# Editing a minibinder against a HIT domain-containing protein

The binder covered a varied surface on a HIT domain-containing protein from Chloroflexota: the edge of a strand, several loops and a cluster of hydrophobic side chains.

Target sequence: MMHRITGIKAGTDETFLKPPHPDTVYMMSSSWEHQPHSLWNTGVGCEFCRIIANEAPARVVYQDDDVMVIHNRLRWVPVMLLVMPKKHMSQEEMWQDSVMARVADVAVQMGKAHCPGGFRLLSNFGHDGMQSQAHGHLHVLGGAHMGRYV

Starting binder, 65 residues: MIYVNGKKFKTVKEVLEYFMKMVKENDIDPELYKEIQEMYDNEKKMSKKEKLELLDKFYRRIFWD

Predicted structure:
């Protein structure tokens, strides 16, 4: 067998993109890729849904009928808030839904109130973005000079 | 090998130690710490599938990226 595959485009050489050892396990939410019944889709194991239902603890900063703001559990910078729709939806769905206008408005108000020196807004998408929660959310980060974003 | 946010671990117990450290350093709820500690003490009785599923549940309660 000299040659079995033709027409494959090698924009990147696939040999350089080999996955890790097959017994390697990843603990990131990136497993939703191409998995129609992945845990991220159901909301059943969603920690943010449990917090919104008052079934799990969180430090709530603000809420109304549509949106909740909580403190992050990690404290890499002095202000780390999460702004999220109360309805379970993916990160992409949140950014495409009409609720996004409200999420963004609340996030800016939180940034102005809590971060007088300025703030950063971000959402993480997928494995390379280091997304760890399927429920759509927008980060508000500040209280210190943030440096470059990468 | 088990990867958590790009960190490499050889054993389930090493991952649980890391989770307990994160929960303690960030004052995450004491019930979660207790649950992680219970798995730490009993993980040898669990199947590989059961261990991975419970590690994923702990991960989602700790890391809000």
């Amino acid at each position: 067998m000299m040659h079995r595959i033709t027409g494959i485009k090698a924009g990147t050489d696939e040999t350089f993109l080999k996955p890790p050892h097959p017994d390697t396990v990843y603990m990131m939410s990136s497993s939703w890729e191409h998995q129609p019944h992945s845990l991220w889709n159901t909301g059943v194991g969603c920690e943010f849904c449990r917090i919104i239902a008052n079934e799990a603890p969180a430090r709530v900063v603000y809420q109304d009928d549509d949106v909740m703001v909580i403190h992050n559990r990690l404290r890499w910078v002095p202000v780390m808030l999460l702004v999220m729709p109360k309805k379970h939806m993916s990160q992409e769905e949140m950014w495409q839904d009409s609720v996004m206008a409200r999420v963004a408005d609340v996030a800016v108000q939180m940034g102005k109130a809590h971060c007088p020196g300025g703030f950063r807004l971000l959402s993480n998408f997928g494995h390379d973005g280091m997304q760890s929660q399927a429920h759509g959310h927008l980060h508000v980060l500040g209280g210190a000079h943030m440096g470059r974003y990468v | 090998m088990i990867y958590v946010n790009g960190k490499k671990f050889k054993t389930v117990k090493e991952v649980l130690e890391y989770f307990m450290k994160m929960v303690k350093e960030n004052d995450i709820d004491p019930e979660l710490y207790k649950e992680i500690q219970e798995m730490y003490d009993n993980e040898k009785k669990m199947s590989k599938k059961e261990k991975l599923e419970l590690l994923d549940k702990f991960y989602r309660r700790i890391f809000w990226d």

Target residues are labelled as such, and all others belong to the binder. Initially, M1 and Y3 paired with the target strand, W64 nestled among target F48, I51, I70 and L82, and D65 made backbone hydrogen bonds to target N124, S132 and H139. All structures and outcomes here were computed, not measured in an assay. Each design was compared with the incumbent, the best so far.

## Design 1: N5->M and D65->W

With N5->M and D65->W, the modelled interface deteriorated. Both new side chains rested against target M130 and S132, and W65 reached target L74 and W76. However, position 65 lost its backbone hydrogen bonds to target N124 and H139, perhaps outweighing the added packing. Neither edit was tested alone.

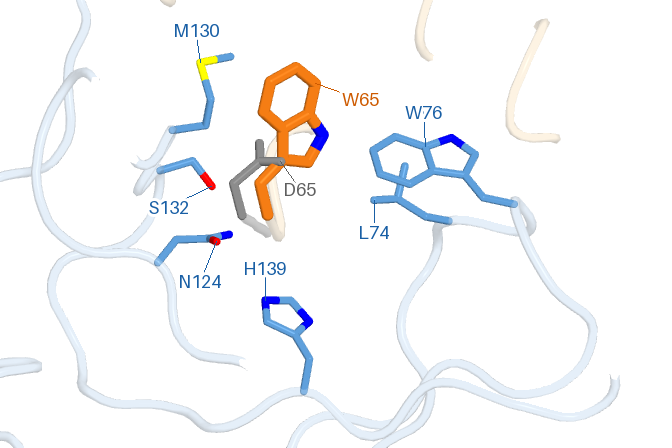
D65->W beside target W76, N124, M130 and H139, with the old side chain gray, the new one orange and target residues blue. Dashes in these pictures mark polar contacts in a single prediction; some don't hold up in repeat predictions, and the text doesn't count them.

## Design 2: N5->I

N5->I was predicted to diminish binding greatly. Isoleucine pressed against target M130, which asparagine had only grazed, but F63 lost its hydrogen bond to target Q133. Asparagine readily adopts turn conformations that beta-branched residues resist, so the loop may have been strained.

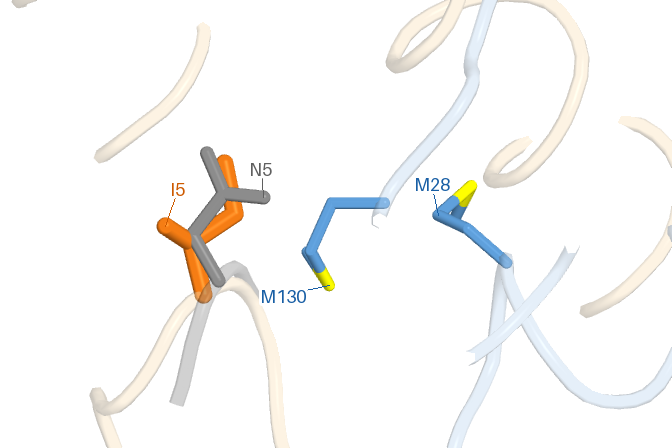
N5->I with target M28 and M130.

## Design 3: D65->E

D65->E left predicted affinity essentially unchanged and was not retained. Glutamate preserved the charge and backbone hydrogen bonds while adding packing against target W76 and S132. The extra reach brought no net benefit.

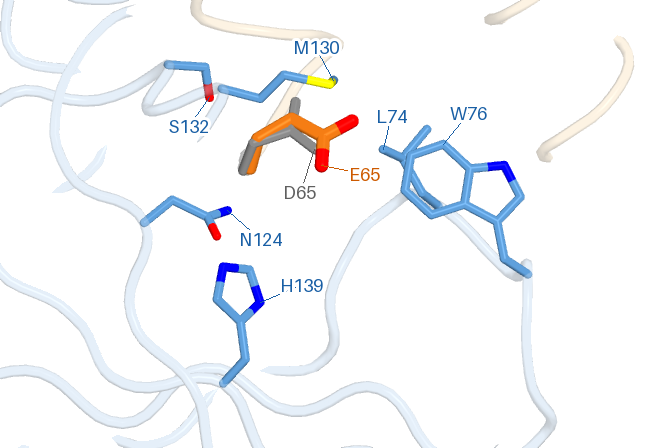
D65->E among target W76, N124, S132 and H139.

## Design 4: N5->Q and I28->Q

Predicted affinity was lower with N5->Q and I28->Q. Q5 leaned on target M130 and Q28 hydrogen-bonded to the backbone of target R73, while D29 lost its salt bridge to that arginine. Either edit could have been responsible.

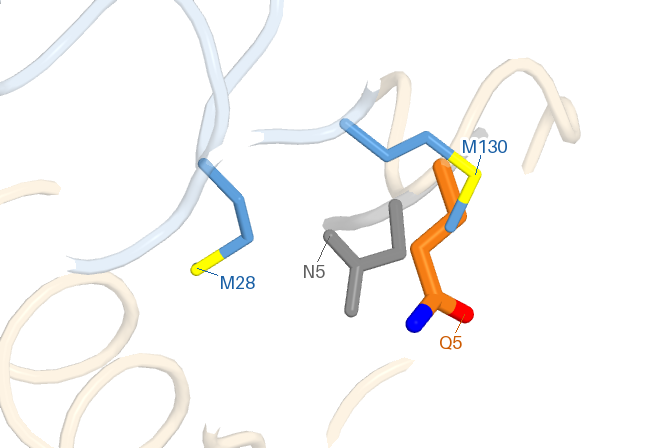
N5->Q beside target M28 and M130.

## Design 5: D56->S and Y59->K

The modelled interface held steady under D56->S and Y59->K, and neither was kept. Position 56 still only brushed target M27. Lysine retained tyrosine's contact with target M28 but not target M27 or S132, suggesting that the ring was dispensable here.

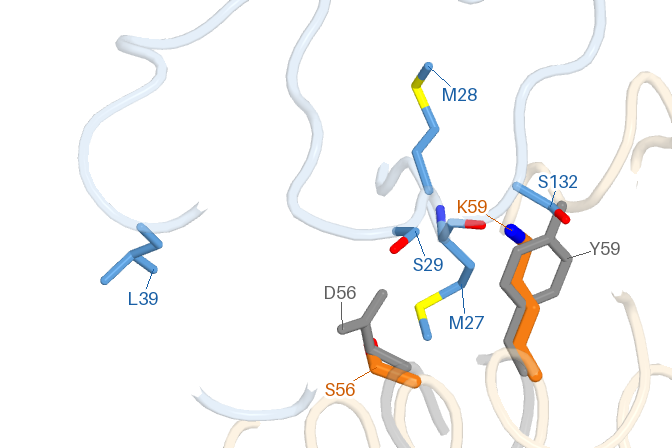
Y59->K and D56->S with target M27, M28 and S132.

## Design 6: Y3->Q

Y3->Q made little difference to predicted binding, so the incumbent stayed. Tyrosine had touched target T24 and Y26 and paired through its backbone with target V25 and M27. Glutamine held no persistent contact, so the contacts do not explain this tolerance.

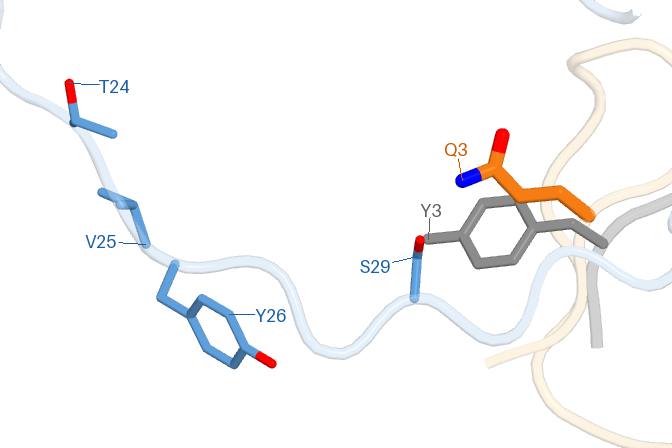
Y3->Q near target T24, V25 and Y26.

## Design 7: I2->S and I28->F

Together, I2->S and I28->F made the modelled interface deteriorate sharply. Serine lost isoleucine's faint contact with target V25 and M27, while F28 touched target L74 as well as target R73. The binder shifted, perhaps from losing a hydrophobic strand residue, accommodating a bulky ring, or both.

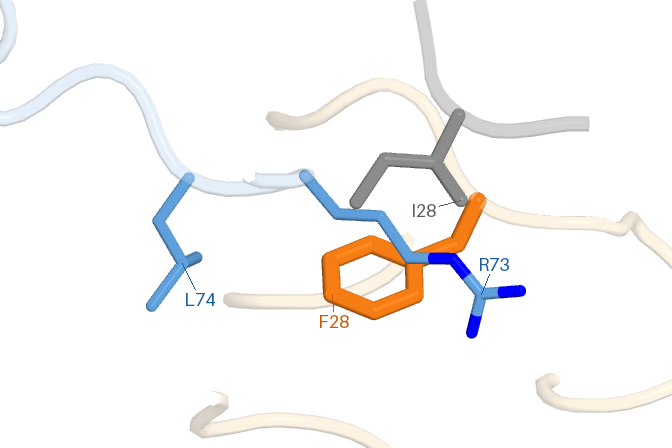
I28->F with target R73 and L74.

## Design 8: I28->L and R60->M

I28->L with R60->M was predicted to diminish binding. Leucine still met target R73, and methionine kept the backbone hydrogen bond to target Q133 while adding packing there. The cost may have arisen elsewhere, as Y3 parted from target Y26 and Y59 from target M27.

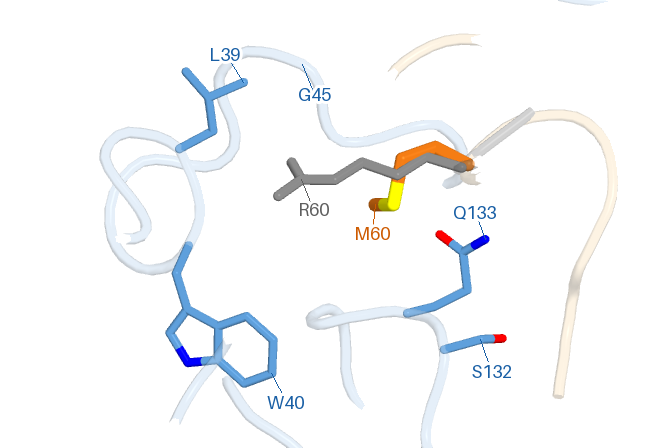
R60->M near target G45, S132 and Q133.

## Design 9: V4->K

V4->K lowered predicted affinity. Valine had rested on target M27, whereas lysine met target V25 in a repositioned complex. A long, charged side chain probably suited the nonpolar methionine less well than compact valine did.

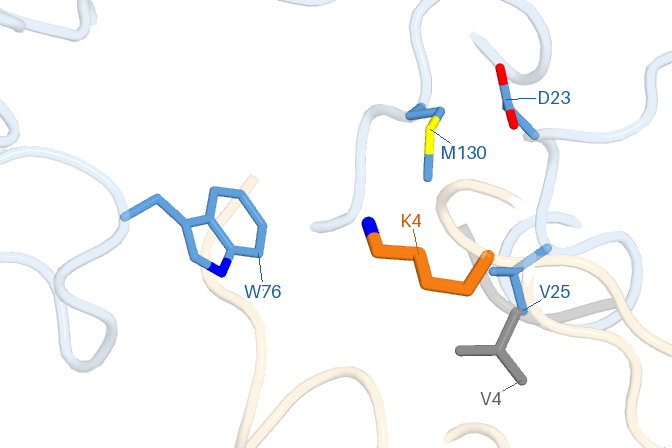
V4->K with target D23, V25, W76 and M130, the old binder overlaid on the new pose.

## Design 10: Y3->H and R60->Q

With Y3->H and R60->Q, the modelled interface improved, and this design became the incumbent. Histidine kept the pairing with target V25 and the contact with target Y26. Glutamine added a side-chain hydrogen bond to target Q133 alongside the backbone one, and D65 gained one to target S132. These polar contacts may explain the gain, though neither edit was isolated. D29 lost its salt bridge to target R73, which was apparently expendable.

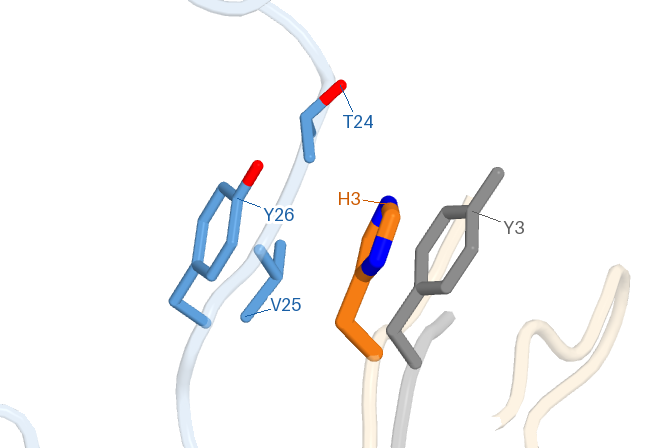
Y3->H beside target T24, V25 and Y26.

## Design 11: N26->F

Predicted affinity was far lower after N26->F. Asparagine had lain against target L74 and hydrogen-bonded to the backbone of target R75. Phenylalanine, whose side chain cannot form that bond, met target R73 instead, suggesting that a small polar residue fitted this target loop better.

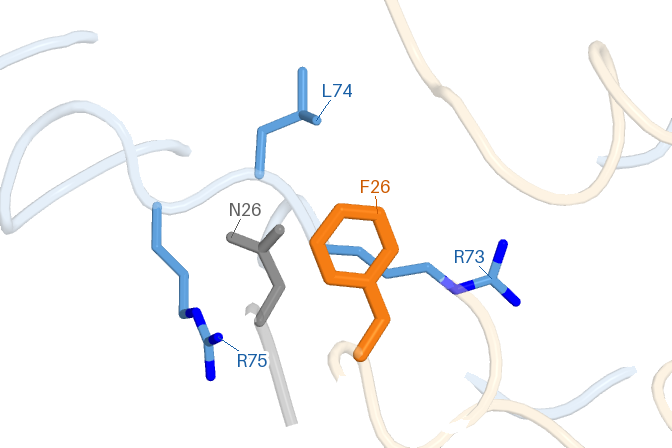
N26->F with target R73, L74 and R75.

## Design 12: D27->N and F63->W

D27->N and F63->W were together predicted to diminish binding. Position 27 lost a glancing contact with target R75, while W63 kept its backbone hydrogen bonds and reached target L74. Lost hydrogen bonds, from N26 to target R75 and from the D65 side chain to target S132, may have outweighed that packing.

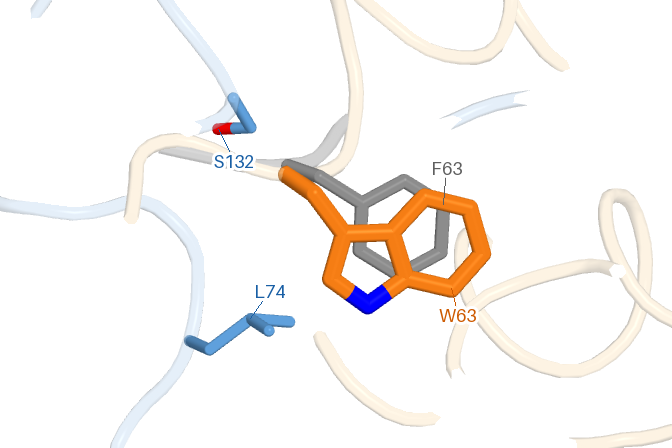
F63->W beside target L74 and S132.

## Design 13: F63->L

The modelled interface deteriorated with F63->L. Backbone hydrogen bonds to target S132 and Q133 survived, but the binder moved and the D65 side chain disengaged from target S132. Phenylalanine may have positioned the tail better than either a smaller or a larger residue.

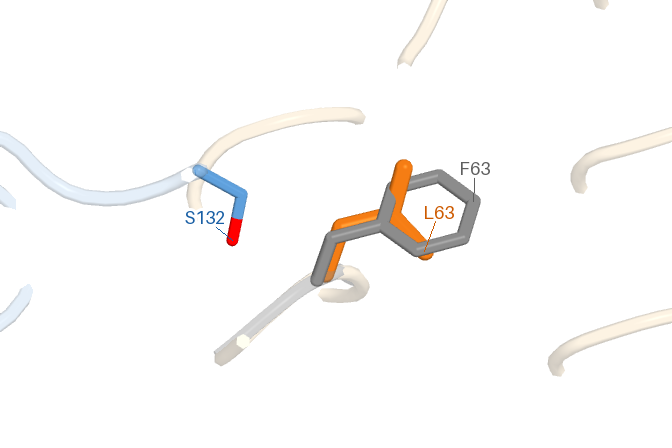
F63->L with target S132.

## Design 14: K51->I

K51->I was predicted to boost binding and joined the incumbent. Neither residue touched the target consistently, yet along the same helix L52 gained contact with target V25, E53 met target V44, and D56 hydrogen-bonded to target T42. The effect was presumably indirect, through the seating of that helix.

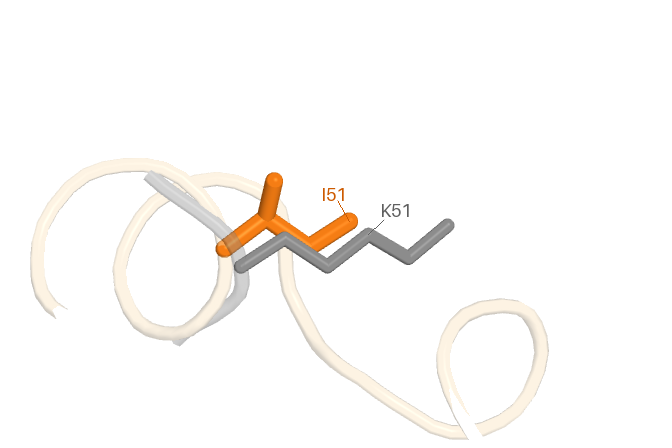
K51->I, with no target residue close enough to draw.

## Design 15: L52->N

L52->N gave lower predicted affinity. Leucine had covered target V25, whereas asparagine met target W32 as the binder shifted, and M1 and H3 lost their strand pairing. The hydrophobic contact probably helped hold the strands together.

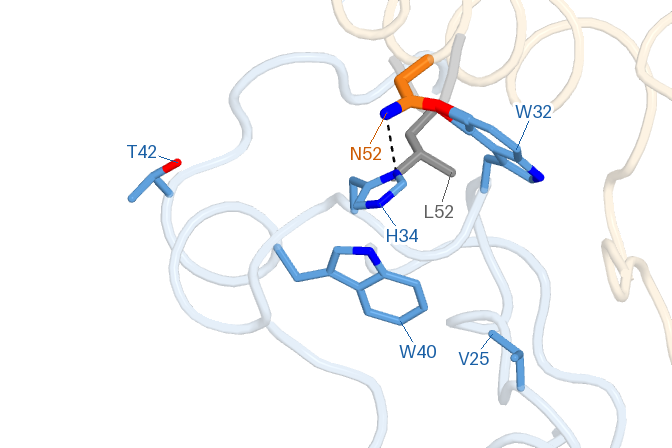
L52->N near target V25 and W32.

## Design 16: M22->W

After M22->W, the modelled interface deteriorated severely. Methionine had only skimmed target L74, while tryptophan reached target W76. Its bulk apparently displaced the binder, separating N26 from target L74 and E53 from target V44.

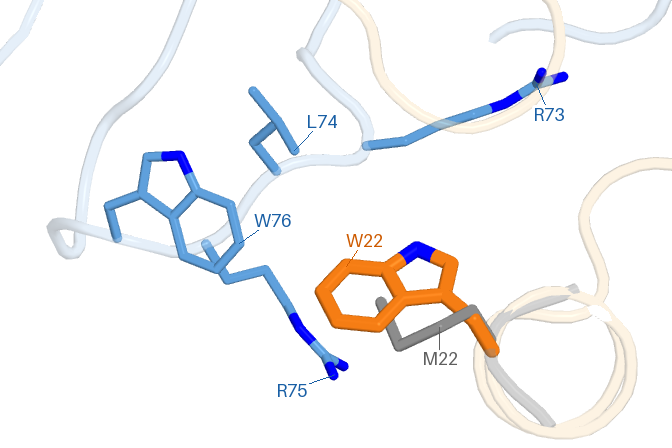
M22->W with target L74 and W76, the old binder overlaid on the new pose.

## Design 17: N26->I

N26->I was predicted to diminish binding greatly. Like phenylalanine, isoleucine exchanged target L74 and R75 for target R73, and this time the binder moved. Two differently shaped hydrophobic replacements thus pointed to a preference for asparagine's compact polarity.

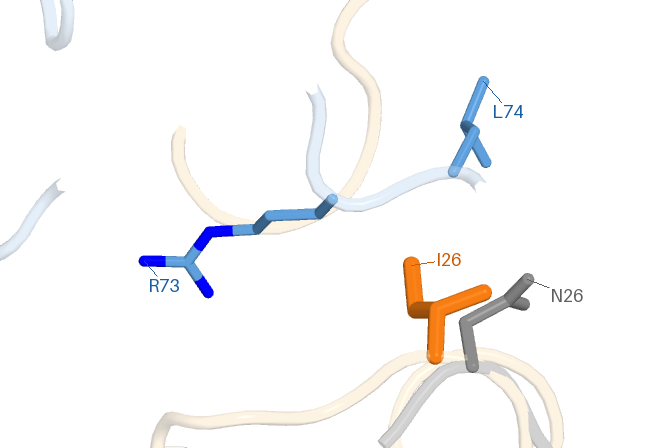
N26->I with target R73 and L74, the old binder overlaid on the new pose.

## Design 18: I2->V

I2->V left predicted affinity far lower. Both residues merely grazed the target strand, so direct contacts do not explain the size of the drop. E53 lost target V44 and D56 lost target T42, hinting that isoleucine supported the binder's own fold.

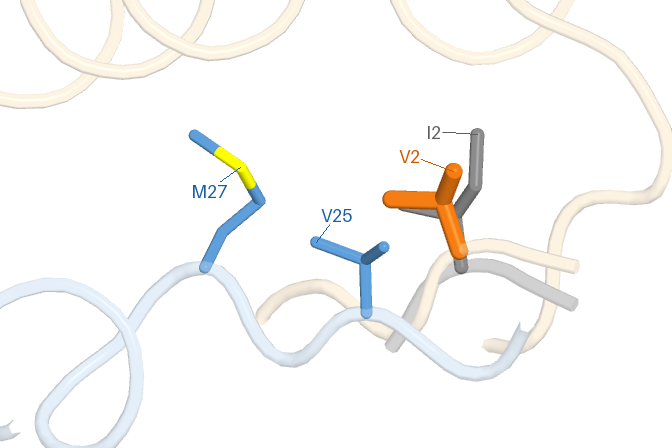
I2->V beside target V25 and M27.

## Design 19: H3->D

With H3->D, the modelled interface deteriorated. Aspartate kept the pairing with target V25 and M27 and the contact with target Y26, leaving no clear local cause. Farther away, K57 lost target V44, Q60 lost packing against target E47, and D65 lost its side-chain hydrogen bond to target S132.

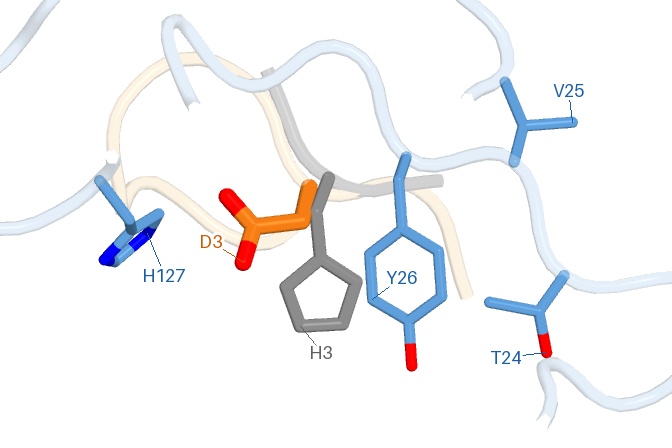
H3->D near target T24, V25, Y26 and H127.

## The final incumbent

Design 14, carrying Y3->H, K51->I and R60->Q, was the best overall. Its interface was modelled with confidence, and its predicted affinity was far higher than the starting binder's.

Final sequence: MIHVNGKKFKTVKEVLEYFMKMVKENDIDPELYKEIQEMYDNEKKMSKKEILELLDKFYQRIFWD

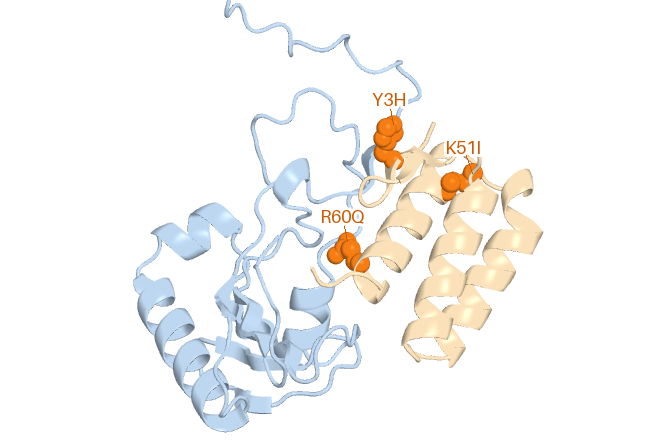
The final complex, with the target pale blue, the binder pale orange and side chains that differ from the start as orange spheres.

## What this target wants from a binder

The predictions favored a binder held at both ends. At one, M1 and H3 paired with the target strand, backed by hydrophobic V4 and L52 against target M27 and V25. At the other, aromatic W64, which was never varied, occupied the hydrophobic cluster, while F63 and an acidic residue at position 65 hydrogen-bonded around target S132. Between them, the models favored small, polar N26 beside target L74 and R75, and the best design placed the neutral amide of Q60 against the backbone of target G45 and E47.

Residues with little direct contact mattered too, with isoleucine preferred at positions 2 and 51 and asparagine at position 5. The predictions argued against charged or polar replacements for V4 and L52, hydrophobic replacements for N26, extra bulk at M22 and resizing F63. Added packing generally did not help when it came at the expense of hydrogen bonds or shifted the binder.